Researcher: The target is Late endosomal/lysosomal adaptor and MAPK and MTOR activator 4, from Polyphaga.

Target sequence: MDRIPGQIGYLLLNEDGAVISSSGDLENDEKSADIVMGLITLTSQIDPDALPNHEGFKKLSIKYEGHSYIICLSNRKIHIVKKLNSVDGAALSV

Starting minibinder: QIVFRPGGTINLGGVELEILSVRLESVDDDGNRLYSVKVRRKKDSKEATFYILFDKNGNILEIELVIN

Modeller: Every structure and binding outcome here is predicted from a modelled interface, not measured.

Researcher: The first binder mutant has I2V, F4E and L17T. I2 rests on target Q45 and F4 on target I46, while L17 has no lasting contact. What happens?

Modeller: Predicted affinity falls, and no reliable pose emerges. Putting a charge against hydrophobic target I46 may be costly, but the three effects cannot be separated. The starting design stays.

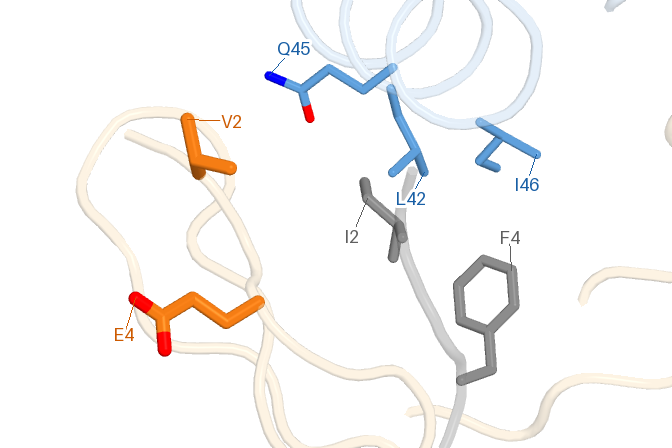
I2V and F4E near target L42, Q45 and I46, with old side chains gray, new ones orange and target residues blue. These views use one predicted model apiece and draw its polar contacts as dashes; the description keeps to bonds found in a majority of the models.

Researcher: What about Q1N and I60V? Q1 grazes target Q45, and loop residue I60 lies against target I46 and D47.

Modeller: The modelled interface improves greatly, and both replacements are kept. N1 only brushes the target, while V60 adds target F57 to its neighbours. The backbone hydrogen bond to target K58 passes from binder position 60 to L61. The smaller valine may help the adjoining strand settle, though its effect is not isolated.

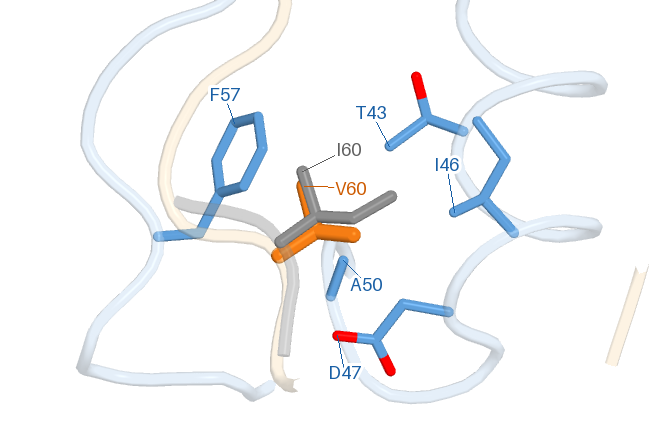
I60V with target T43, I46, D47, A50 and F57.

Researcher: Next are F50Y and L61D. F50 touches target L39 and L42. L61 touches target G56 and pairs with the backbone of target K58 and K59.

Modeller: This is a far poorer predicted binder, with no dependable pose. A hydroxyl among leucines could be hard to bury, and aspartate generally suits strands poorly.

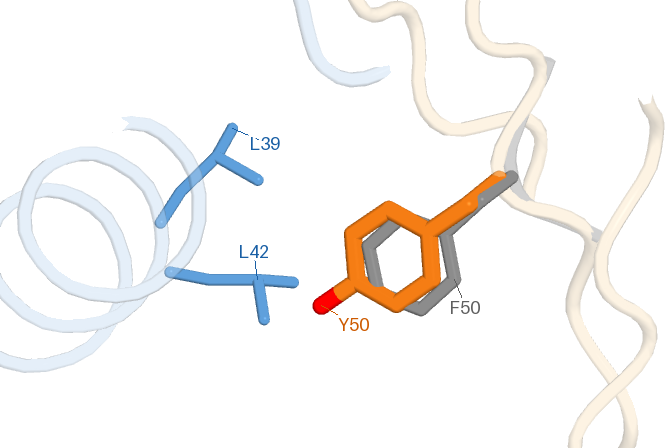
F50Y beside target L39 and L42.

Researcher: And L12F, V60A and L65I? L12 meets target G38, L39 and L42, V60 meets target I46, D47 and F57, and L65 lies along the target strand at I62.

Modeller: The modelled interface deteriorates sharply, leaving the binder's placement uncertain. Phenylalanine might crowd the target helix, while alanine may leave a gap.

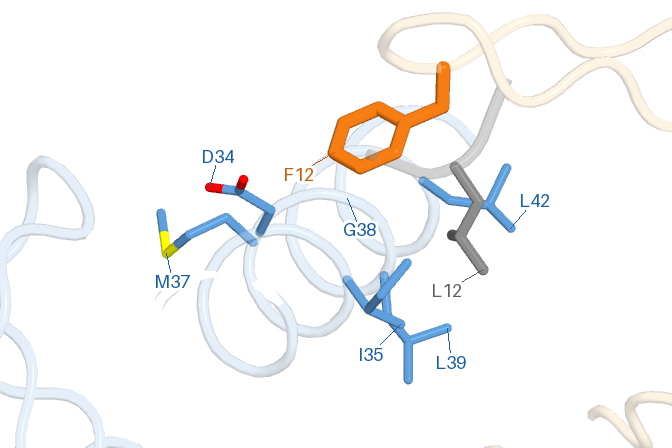
L12F near target I35, G38, L39 and L42.

Researcher: How do F50I and I63T fare? F50 covers target L39 and L42, and strand residue I63 contacts target T43 and L60.

Modeller: They are predicted to be severely damaging, and no convincing pose remains. Both shed hydrophobic surface, probably where it is needed between the target's helix and strand.

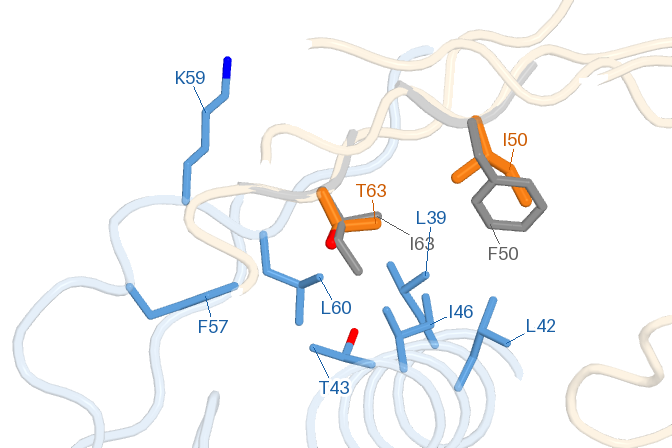
I63T and F50I with target L39, L42, T43 and L60.

Researcher: What does N59R do alone? The binder's loop asparagine only brushes target D47.

Modeller: Predicted affinity rises, making this the best design so far. R59 forms a salt bridge with target D47 and a hydrogen bond with target H54. Its length and positive charge likely suit this acidic loop.

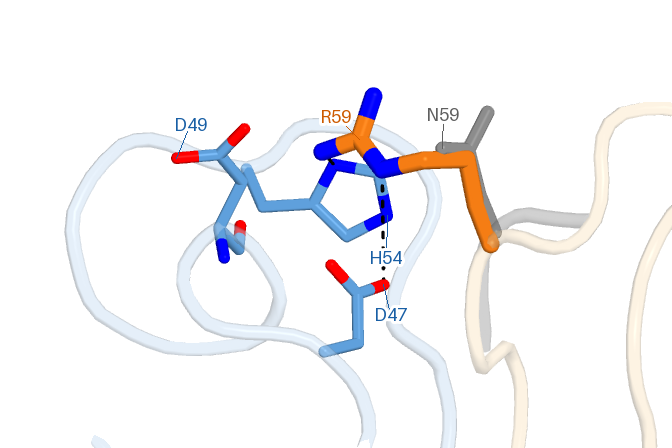
N59R with target D47, D49 and H54.

Researcher: Then come G14D, I63M and I67F. G14 has no regular partner, I63 touches target T43 and L60, and I67 touches target Y64.

Modeller: The modelled interaction gets stronger, and all three carry forward. M63 additionally reaches target L39 and L42, and F67 adds target I62, both preserving their backbone hydrogen bonds. D14 finds no steady partner. Fuller hydrophobic packing is a plausible reason, although no single replacement can take the credit.

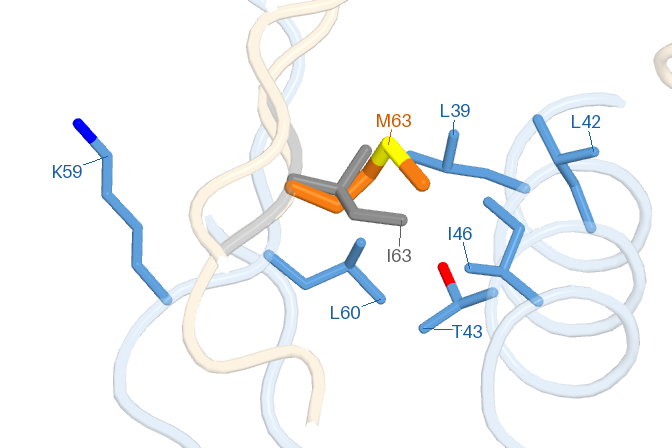
I63M among target L39, L42, T43 and L60.

Researcher: What of L12V, R33E and E47L? L12 now sits on target I35, G38 and L39, and the other two lack steady contacts.

Modeller: The mutant is a poorer predicted binder. V12 keeps the same neighbours and the others gain none, so the contacts do not explain it.

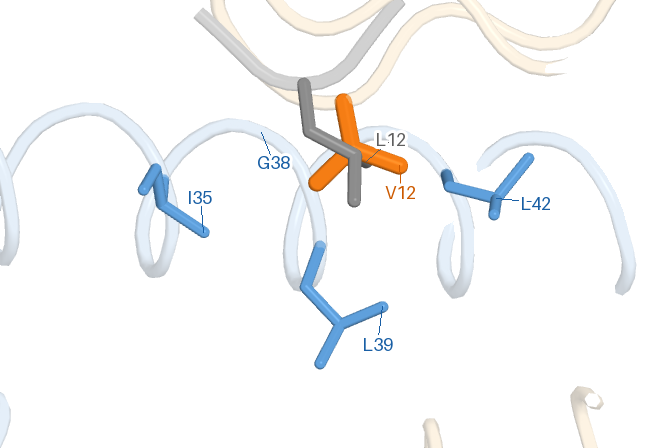
L12V with target I35, G38, L39 and L42.

Researcher: Consider I2L, F4Q and V66I. I2 contacts target Q45 and I46, F4 covers target L42 and I46, and V66 leans on target K63.

Modeller: Predicted affinity falls steeply, with no trustworthy pose. Two replacements are conservative, so suspicion falls on the polar glutamine facing a hydrophobic patch.

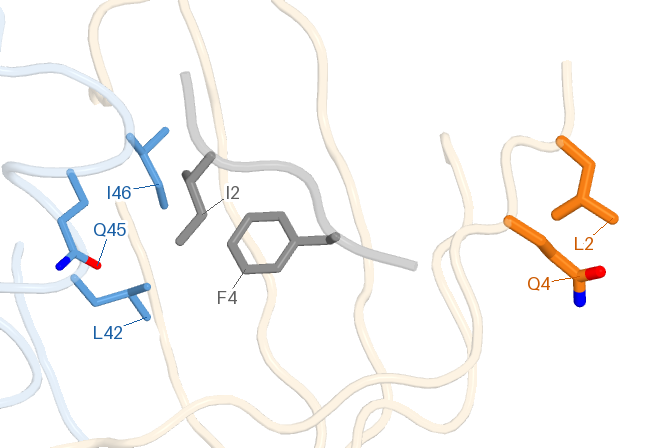
I2L and F4Q near target L42, Q45 and I46.

Researcher: Suppose V66I comes with F54W and G58Q instead? F54 rests on target I46, and G58 has no stable contact.

Modeller: The modelled interaction gets much weaker. W54 and I66 keep their partners, and Q58 grazes target D47, but binder R59 loses its salt bridge and V60 loses target F57. Added bulk may disturb the binder loop.

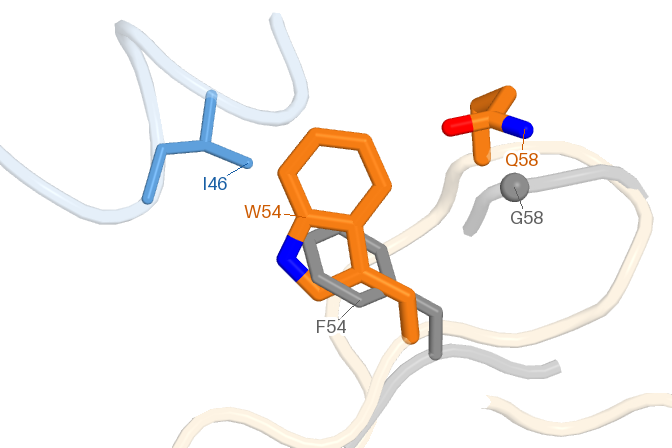
F54W and G58Q with target I46.

Researcher: How about I10T, F50L and R59Q? I10 touches target L42, and F50 touches target L39 and L42. R59 pairs with target D47 and now hydrogen-bonds to the backbone of target D49.

Modeller: The modelled interface deteriorates greatly. The pose shifts, and all three new residues make only glancing contact. Losing both hydrophobic bulk and a charge pair probably contributes.

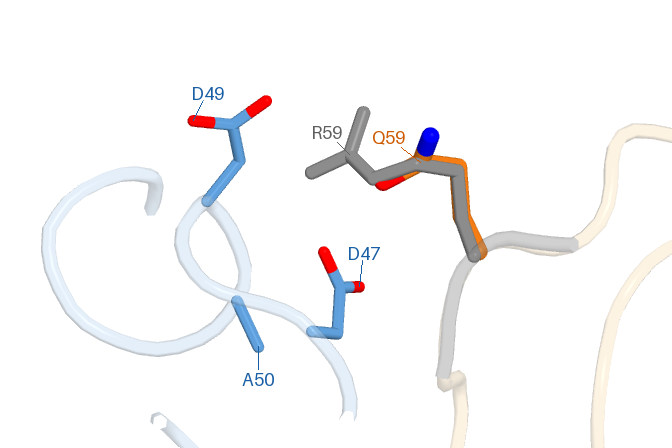
R59Q near target D47, D49 and A50.

Researcher: And E25L with D55S? Neither original residue consistently touches the target.

Modeller: The pair is predicted to be tolerated, with essentially no change. Neither new residue engages the target, which likely explains it. The best design so far stays as it is.

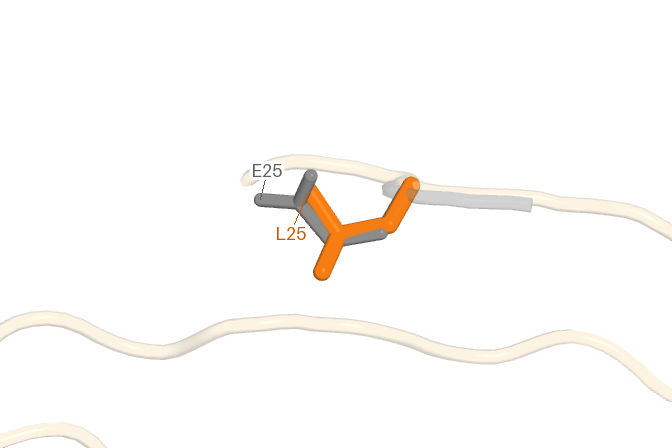
E25L, with no target residue close enough to draw.

Researcher: Next are I10L, E62Q and E64W. I10 meets target L42, and E62 meets target K59. E64 has a salt bridge to target K59 and a hydrogen bond to target S61.

Modeller: Predicted affinity falls. The binder adopts another pose, with L10 on target I62, W64 grazing target L42 and Q62 disengaged. The glutamates may help align the strand beside the target lysine.

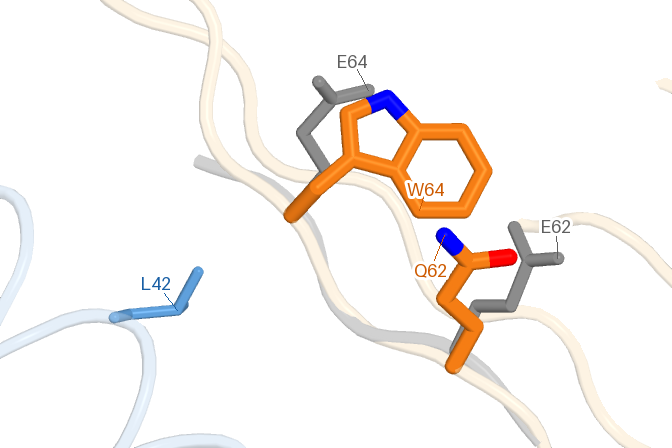
E64W and E62Q with target L42.

Researcher: What about F4I by itself? The binder's ring lies across target L42 and I46.

Modeller: It is predicted to be highly damaging. I4 only skims target L42, the pose shifts, and binder R59 loses target D49. Hydrophobicity alone seems insufficient here, and the ring's reach and broad face probably matter.

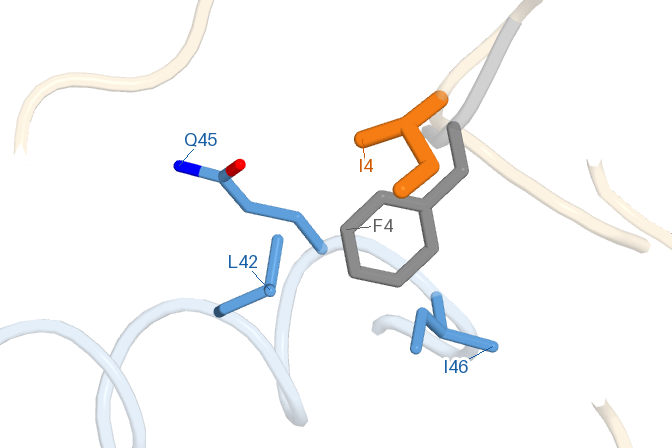
F4I beside target L42, Q45 and I46.

Researcher: Take I2A, L12I and G13K. I2 contacts target Q45 and I46, L12 contacts target I35, G38 and L39, and G13 brushes target D34 and G38.

Modeller: A much poorer predicted binder results. In a shifted pose, A2 grazes target Y64, while I12 and K13 make faint contacts around target K59. Trimming one helix contact while reshaping another may unseat the binder.

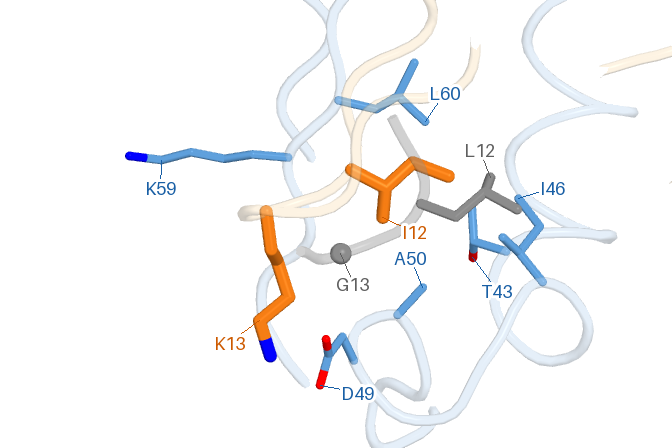
L12I and G13K near target T43, A50, K59 and L60.

Researcher: What follows from F4M, L12V and F67L? F4 and L12 lie on the target helix, and F67 on target I62 and Y64.

Modeller: The modelled interaction gets far weaker. The binder sits differently, with M4 grazing target I35, L39 and Y64, V12 on target T43 and L60, and L67 on target Q45 and I46. Smaller side chains may fit the original site less well.

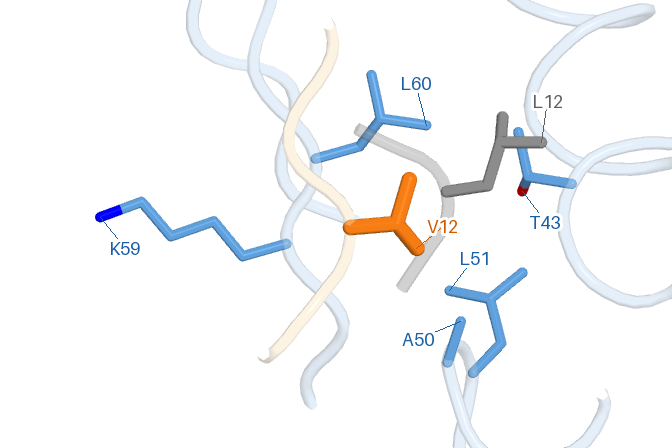
L12V with target T43, K59 and L60.

Researcher: And I2E, I10V and L12V? Along the target helix, these positions touch Q45 and I46, then L42, then I35, G38 and L39.

Modeller: Predicted affinity falls a long way. In another pose, E2 makes a backbone hydrogen bond to target Y64, V10 meets target I62, and V12 meets target T43 and I46. A thinner hydrophobic face is a likely cause.

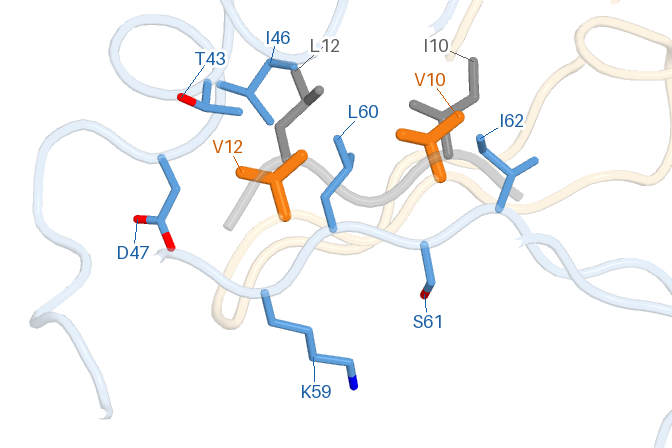
L12V and I10V near target T43, I46 and I62.

Researcher: How do R59V, E64D and F67W fare? R59 and E64 form salt bridges with target D47 and K59 respectively, and F67 touches target I62 and Y64.

Modeller: The modelled interface deteriorates severely. The binder lies differently, with V59 brushing target D34, and D64 and W67 brushing target Q45. Both salt bridges are gone, perhaps because valine lacks charge and aspartate lacks reach, though tryptophan's bulk could also matter.

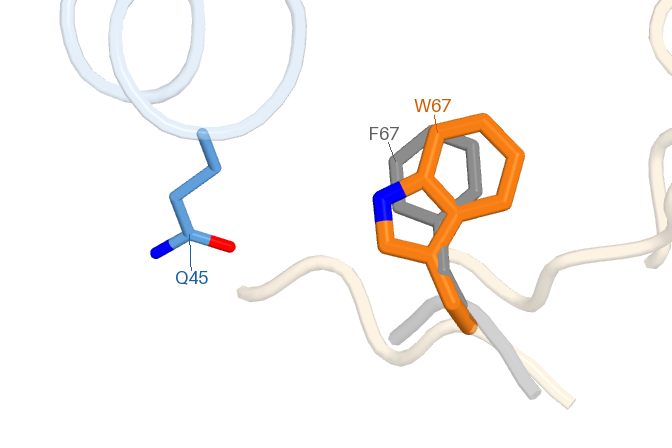
F67W beside target Q45.

Researcher: What about R59M with V60A? R59 engages target D47 and D49, and V60 nestles against target I46, D47 and F57.

Modeller: Together they are predicted to be very damaging, and the binder has no clear placement. Methionine offers length without charge and alanine fills less space, so the loop probably loses its hold.

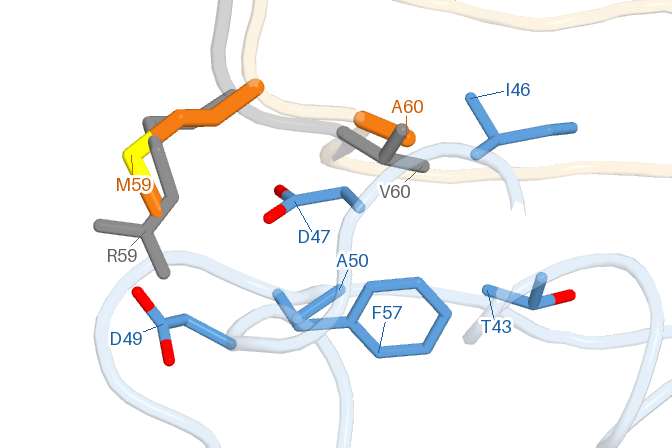
V60A and R59M near target I46, D47, D49 and F57.

Researcher: Which design is best overall?

Modeller: The one carrying Q1N, G14D, N59R, I60V, I63M and I67F. It is a far better predicted binder than the start, with a confidently modelled interface.

Final sequence: NIVFRPGGTINLGDVELEILSVRLESVDDDGNRLYSVKVRRKKDSKEATFYILFDKNGRVLEMELVFN

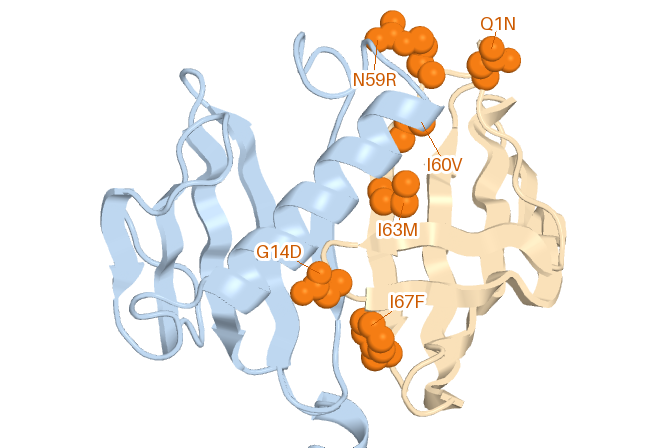
The final complex, with the target pale blue, the binder pale orange and side chains differing from the start as orange spheres.

Researcher: What does this target want from a binder?

Modeller: The predictions favor a binder strand, residues 61 to 67, whose backbone pairs with target K58 to K63. Along it, they favor a long hydrophobic M63 between the target's helix and strand, an aromatic F67 against target I62 and Y64, and an acidic E64 beside target K59.

They also favor hydrophobic cover for the target helix from I35 to I46, supplied by binder I2, F4, I10, L12, F50 and F54. In the binder loop, compact V60 fits near target F57, and positive R59 complements target D47. The evidence is clearest for F4 and R59, the only positions changed alone, while the other preferences rest on combined replacements.

The predictions argue against smaller or polar residues on the face that meets the helix, extra bulk around binder positions 54 and 58, and giving up either salt bridge.